The target is a restriction endonuclease from Novacetimonas, and the sequence shown may be only one domain of it.

Target sequence: MGEKRKQTSSKTEVHNEPAIEVKSNKVTLTVLNDTIRKKESVGAELIAIVSTQGFTKPAREEAKKRNISVAVIPEAVIIEHRKDREKDKK

Starting nanobody (VHH), with residues in both chains numbered sequentially: QVQLVEYGGGSVQAGGYLRLSCVASGSIGYLIATGWYRQAPGKERELVASIESNGRTDYADSVKGRFTISRDNAKNTVYLQMNSLKPEDTAVYYCAALYLSGGIRAYWGQGTQVTVSS

Every structure and every effect described here was computed, by comparing how a structure prediction model scored the interfaces; nothing was measured in a laboratory.

### Variant 1: p.Tyr59His

The mutation p.Tyr59His, in CDR2, is predicted to leave binding about where it was in the baseline, which here was the starting nanobody. Tyr59 made a hydrogen bond to the target's Lys64 through its own backbone, and His59 kept it. The side chain was not the part doing the work, which probably explains why swapping one ring for another mattered so little. The baseline stayed unchanged.

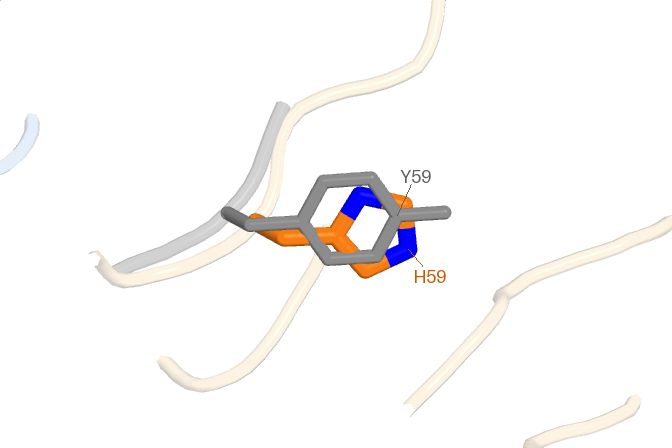
Close-up of p.Tyr59His, with the old side chain in gray and the new one in orange; target residues would be blue, but none is close enough to be drawn. Dashes in these pictures mark polar contacts in a single prediction; a bond that most other predictions lack is treated as absent in the text.

### Variant 2: p.Ser53Phe and p.Ala106Arg

Two mutations were made together, p.Ser53Phe in CDR2 and p.Ala106Arg in CDR3, and the pair is expected to enhance affinity. Ser53 had made only slight contact with the target's Val72, whereas Phe53 packed against the target's Pro74. Ala106 had grazed the target's Ile20 and Ile47, and Arg106 packed against Ile47. Larger side chains probably covered more of the target's nonpolar surface at both places, although a few contacts by other binder residues were lost. Nothing here separates the two contributions. This double mutant became the new baseline.

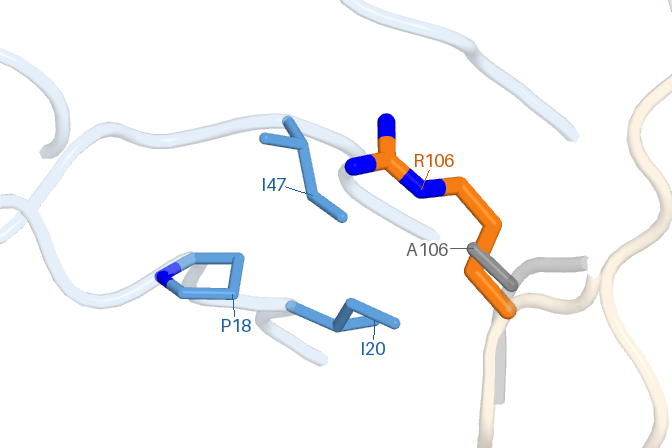
Close-up of p.Ala106Arg, with the target's Pro18, Ile20 and Ile47.

### Variant 3: p.Glu52Arg

The CDR2 mutation p.Glu52Arg is predicted to diminish binding severely. In the baseline, Glu52 formed a salt bridge with the target's Arg60, packed on its Ala71, and used its side chain to hydrogen-bond to the backbone of its Val72. With Arg52, the model no longer placed the nanobody on the target with confidence, so there are no new contacts to compare. The likely reason is charge: a salt bridge was replaced by two positive groups facing each other. The mutation was not carried forward.

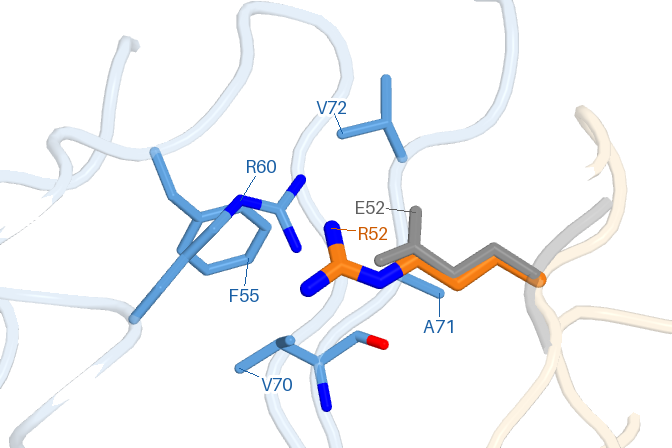
Close-up of p.Glu52Arg, laid onto the earlier design's pose, with the target's Phe55, Arg60, Val70, Ala71 and Val72.

### Variant 4: p.Ile32Phe

The CDR1 mutation p.Ile32Phe is expected to reduce affinity. Ile32 packed on the target's Val50 and Ile73; Phe32 held on to Ile73 and reached Val77, but gave up Val50. Two CDR3 residues lost contacts as well, Ile104 with the target's Val50 and Leu100 with its His81. Phe is just as hydrophobic, so the trouble may be its bulk, which seems to suit this spot less well than the smaller Ile. The baseline kept Ile32.

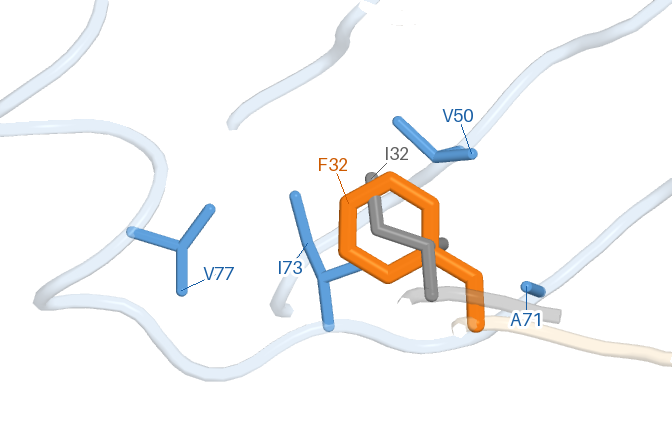
Close-up of p.Ile32Phe, with the target's Val50, Ala71, Ile73 and Val77.

### Variant 5: p.Gly102Ala

For p.Gly102Ala in CDR3, little change in predicted affinity is expected. Gly102 sat at the edge of the target's His81 and Arg85, touching both lightly. Ala102 gained a backbone hydrogen bond to His81, yet this brought no clear benefit. The added methyl group is small, which may be why the effect was too. Gly102 was retained.

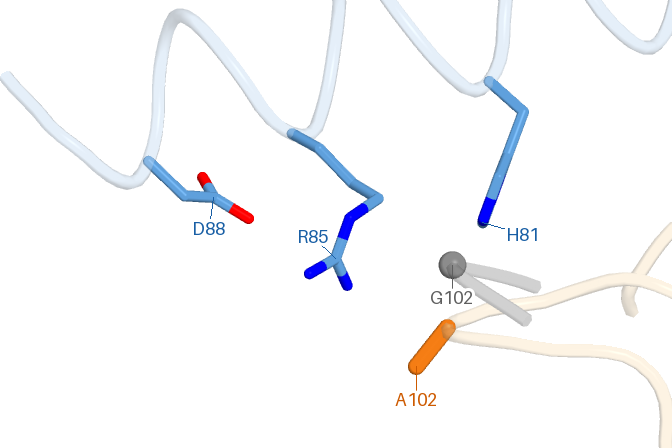
Close-up of p.Gly102Ala, with the target's His81, Arg85 and Asp88.

### Variant 6: p.Tyr30Leu

The CDR1 mutation p.Tyr30Leu is predicted to boost binding. That is not what the contacts alone would suggest. Tyr30 packed on the target's Val77 and His81, while Leu30 made only a light contact with Val77. Binder residues Arg45 and Leu47 also lost backbone hydrogen bonds to the target's Asn67, and the one gain was packing of Glu52 on the target's Val70. The listed contacts don't explain the improvement. Leu30 went into the baseline all the same.

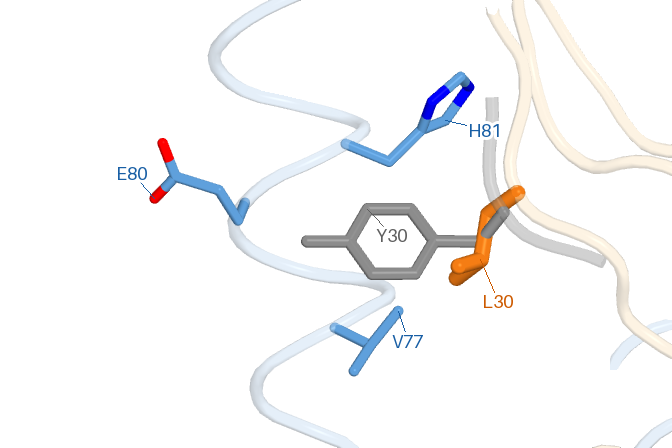
Close-up of p.Tyr30Leu, with the target's Val77, Glu80 and His81.

### Variant 7: p.Leu100Tyr and p.Arg106Asp

This variant combined two CDR3 mutations, p.Leu100Tyr and p.Arg106Asp, and is expected to reduce affinity sharply. Leu100 had packed on the target's His81. Tyr100 kept that contact, added packing on Ile78 and formed a hydrogen bond to Arg82. Arg106 had packed on the target's Ile47, while Asp106 sat against Ile20 instead. A short, charged Asp beside a nonpolar Ile is a plausible weakness, but the two mutations were never separated, so the loss can't be assigned to either. Neither was kept.

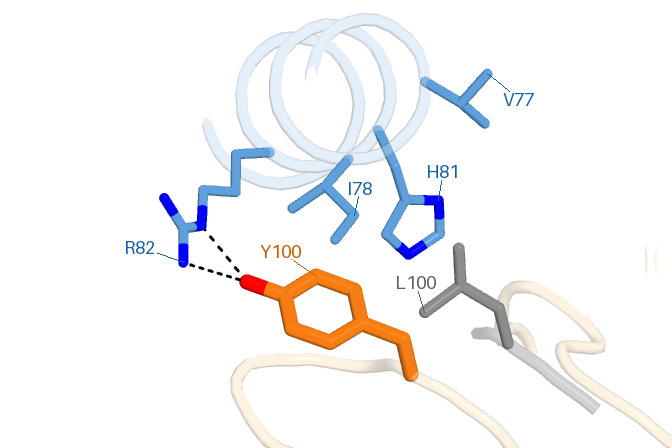
Close-up of p.Leu100Tyr, with the target's Val77, Ile78, His81 and Arg82.

### Variant 8: p.Ile32Tyr and p.Arg56Lys

Here p.Ile32Tyr in CDR1 was paired with p.Arg56Lys in CDR2, and the pair is predicted to diminish binding strongly. Tyr32 still packed on the target's Val50 and Ile73 and added Ala71, but Glu52 lost its packing on the target's Val70 and Ile104 its packing on Val50. Lys56 behaved like Arg56, resting on the target's Arg60 despite the matching charge. Since Lys56 changed so little, Tyr32 is the likelier culprit, perhaps because it brings bulk and a polar hydroxyl to a nonpolar patch. This variant alone can't prove it. The baseline stood.

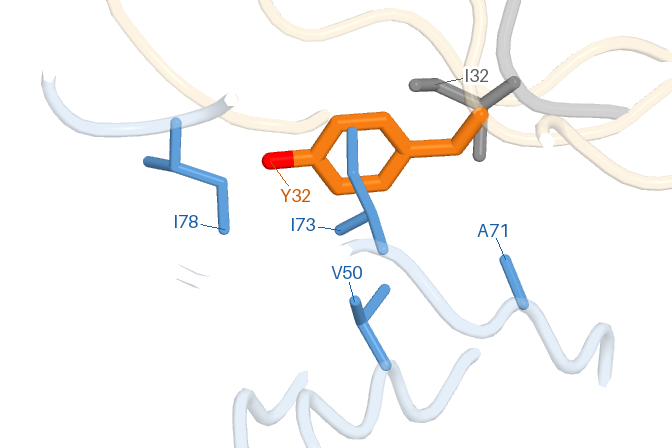
Close-up of p.Ile32Tyr, with the target's Val50, Ala71, Ile73 and Ile78.

### Variant 9: p.Ala33Arg

The CDR1 mutation p.Ala33Arg is expected to enhance affinity. Ala33 only brushed the target's Ala71. Arg33 packed on the target's Ser69, and its side chain hydrogen-bonded to the backbone of Val70. Two packing contacts were lost elsewhere, Glu52 with the target's Val70 and Asp58 with its Lys64. A long side chain able to hydrogen-bond probably used space that Ala had left empty. Arg33 joined the baseline.

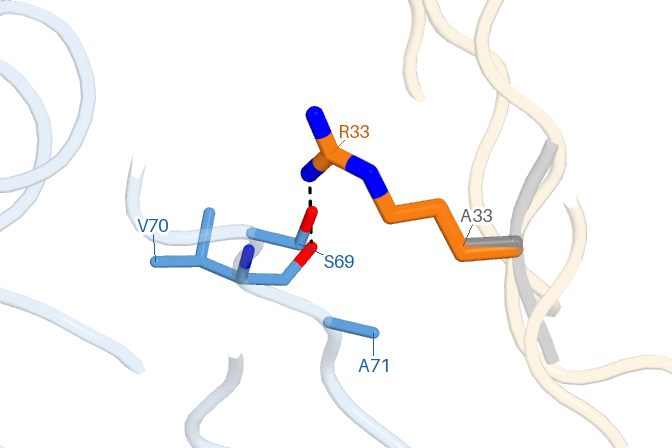
Close-up of p.Ala33Arg, with the target's Ser69, Val70 and Ala71.

### Variant 10: p.Leu98Trp and p.Ser101Phe

Two CDR3 mutations, p.Leu98Trp and p.Ser101Phe, were introduced together, and binding is predicted to drop steeply. Leu98 had packed on the target's Ala48, and Ser101 had made backbone hydrogen bonds to His81 and Arg85. The model gave no trustworthy placement for the double mutant. Two much larger side chains may have been too much for a close-fitting loop, but which one did the damage is unknown. Both were dropped.

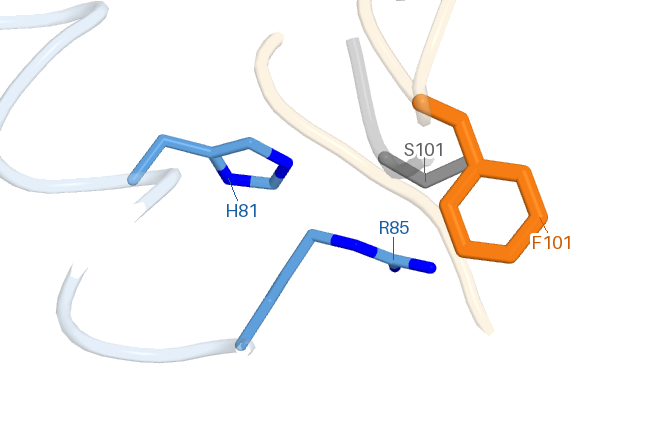
Close-up of p.Ser101Phe, laid onto the earlier design's pose, with the target's His81 and Arg85.

### Variant 11: p.Phe53Val

The CDR2 mutation p.Phe53Val is expected to reduce affinity. By this stage Phe53 packed on the target's Ile73, Pro74 and Val77. Val53 lost all three and only skimmed Val72. Ser101 also lost its backbone hydrogen bond to the target's His81. Val is nonpolar too, so the shortfall is probably one of size. Phe53 remained in the baseline.

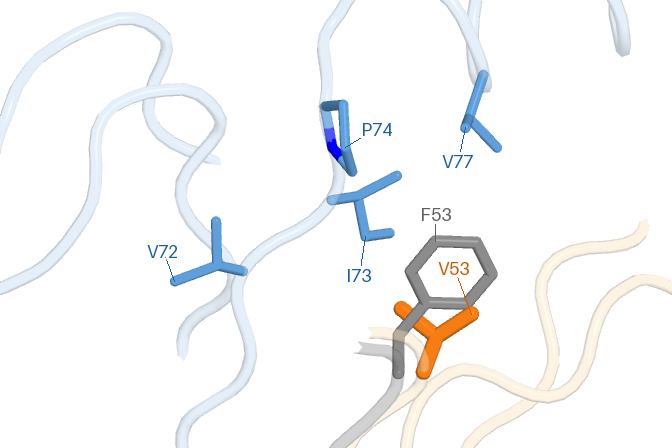
Close-up of p.Phe53Val, with the target's Val72, Ile73, Pro74 and Val77.

### Variant 12: p.Glu52Phe and p.Asn54Phe

With p.Glu52Phe and p.Asn54Phe, both in CDR2, binding is predicted to diminish severely. Glu52 again stood to lose its salt bridge with the target's Arg60 and its hydrogen bond to the backbone of Val72; Asn54 had only touched Val72 lightly. The model could not place this variant reliably. Phe cannot replace a negative charge opposite Arg60, which probably contributed, though the share due to Phe54 is untested. The baseline was unchanged.

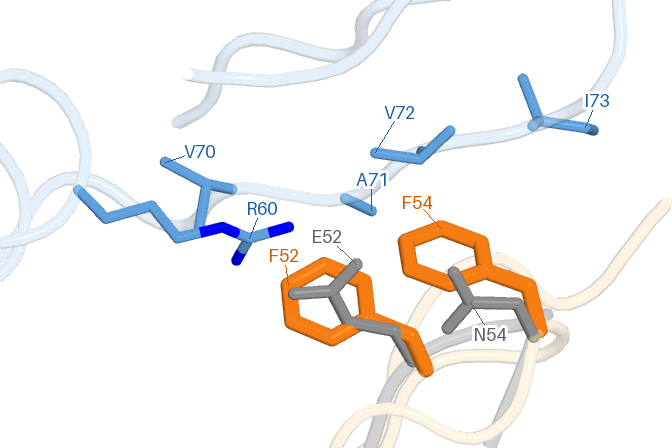
Close-up of p.Glu52Phe and p.Asn54Phe, laid onto the earlier design's pose, with the target's Arg60, Val70, Ala71, Val72 and Ile73.

### Variant 13: p.Phe53Leu

The mutation p.Phe53Leu is expected to reduce affinity. Leu53 touched the target's Ile73 and Pro74 only lightly and no longer reached Val77, and Ser101 lost its backbone hydrogen bonds to His81 and Arg85. As with Val53, a smaller nonpolar side chain seems to cover too little of the surface. Phe53 was kept.

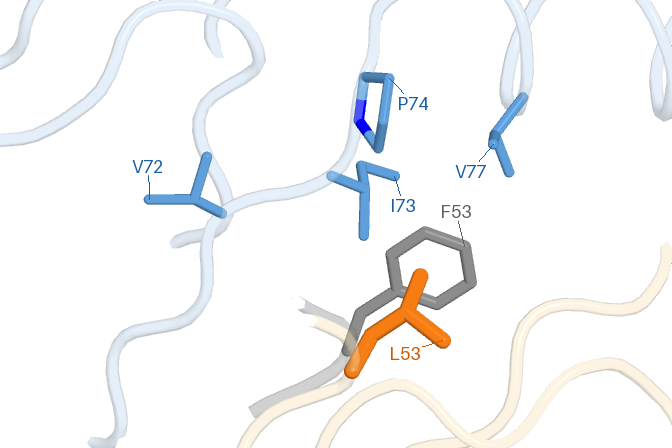
Close-up of p.Phe53Leu, with the target's Val72, Ile73, Pro74 and Val77.

### Variant 14: p.Arg56Lys

Tested alone, p.Arg56Lys is predicted to leave affinity essentially unchanged. Lys56 packed on the target's Arg60 just as Arg56 had, with the same like charges close together. One long, positive side chain replaced another, so a flat result makes sense. It also strengthens the suspicion that Tyr32 caused the earlier loss in the pair with Lys56. Arg56 stayed.

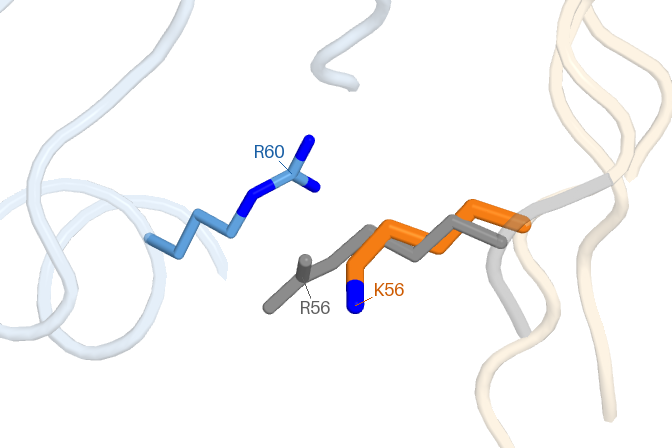
Close-up of p.Arg56Lys, with the target's Arg60.

### Variant 15: p.Arg56Asp and p.Ser101Gly

The pair p.Arg56Asp in CDR2 and p.Ser101Gly in CDR3 is expected to reduce affinity greatly. On charge alone, Asp56 might have looked attractive near the target's Arg60, but it barely reached that residue and formed no salt bridge. Gly101 kept both backbone hydrogen bonds, to His81 and Arg85. The shorter reach of Asp may be part of the problem, but the mutations were not tested apart. The baseline held.

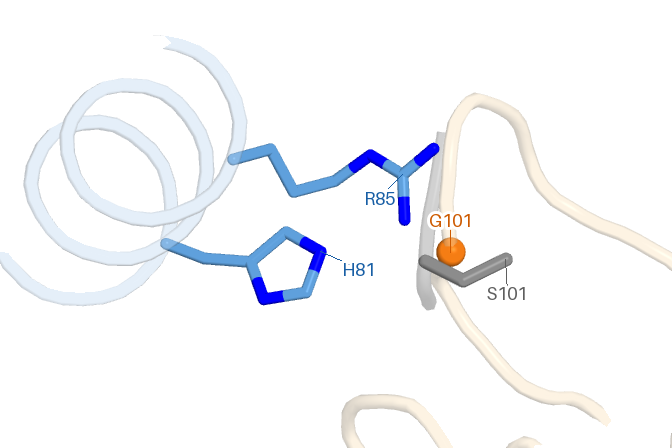
Close-up of p.Ser101Gly, with the target's His81 and Arg85.

### Variant 16: p.Arg33Asp

The mutation p.Arg33Asp is predicted to diminish binding drastically. Arg33 had packed on the target's Ser69 and hydrogen-bonded to the backbone of Val70; Asp33 made only faint contact with either. Its side chain is shorter and carries the opposite charge, so it probably could not stand in for Arg. Arg33 stayed in place.

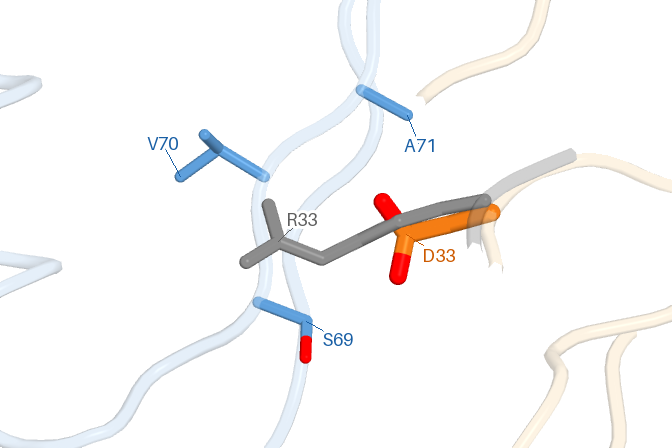
Close-up of p.Arg33Asp, with the target's Ser69, Val70 and Ala71.

### Variant 17: p.Ser101Pro

The CDR3 mutation p.Ser101Pro is expected to reduce affinity. Pro101 nevertheless kept the backbone hydrogen bonds to the target's His81 and Arg85, so the contacts don't account for the loss. Proline's rigidity may disturb the loop, but that is a guess. Ser101 was retained.

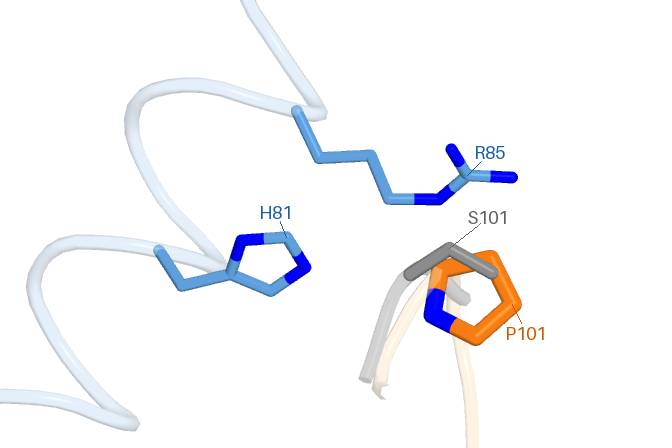
Close-up of p.Ser101Pro, with the target's His81 and Arg85.

### The best design

The best design overall was the baseline left after the last variant. It carries p.Tyr30Leu, p.Ala33Arg, p.Ser53Phe and p.Ala106Arg, and is predicted to bind much more strongly than the starting nanobody.

Final sequence: QVQLVEYGGGSVQAGGYLRLSCVASGSIGLLIRTGWYRQAPGKERELVASIEFNGRTDYADSVKGRFTISRDNAKNTVYLQMNSLKPEDTAVYYCAALYLSGGIRRYWGQGTQVTVSS

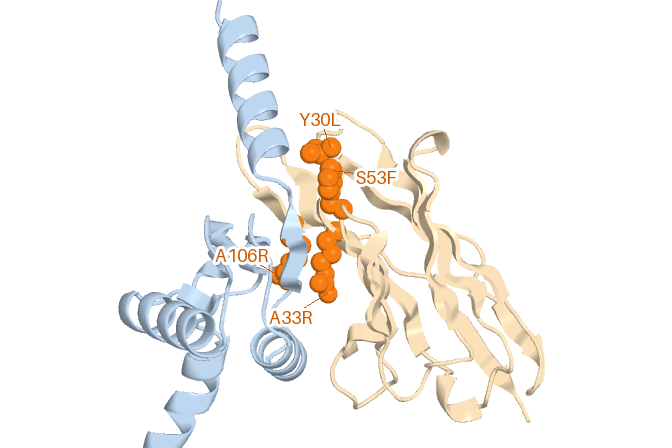
The whole final complex, with the target in pale blue, the binder in pale orange, and the side chains that differ from the start as orange spheres.

### What this target wants from a binder

The predictions favor a negative side chain at binder position 52, facing the target's Arg60. Glu52 also reaches the backbone of Val72, and both replacements were heavily penalized, although Phe52 was tested only alongside Phe54.

Next to it, position 53 favors a large aromatic: Phe53 covers the target's Ile73, Pro74 and Val77, and neither Val nor Leu matched it. Position 32 favors Ile against Val50 and Ile73. Phe was worse there, and Tyr probably was too.

Position 33 favors a long side chain that can hydrogen-bond near the target's Ser69 and Val70. Arg did well, while Asp lost badly. At position 56, Arg and Lys were interchangeable, and Asp looks risky, with the doubt that it came with Gly101.

In CDR3, the backbone at Ser101 meets the target's His81 and Arg85. Pro is best avoided there, and keeping those hydrogen bonds was not enough to preserve predicted affinity. Arg106, against Ile47, arrived with Phe53 in a favorable pair, so its own value is unproven. Leu98 and Leu100 were changed only in pairs that failed, which is a reason for caution rather than a rule.

Leu30 is favored over Tyr for reasons the contacts don't show. Positions 59 and 102 tolerated the single changes tried, so they seem to offer less to gain.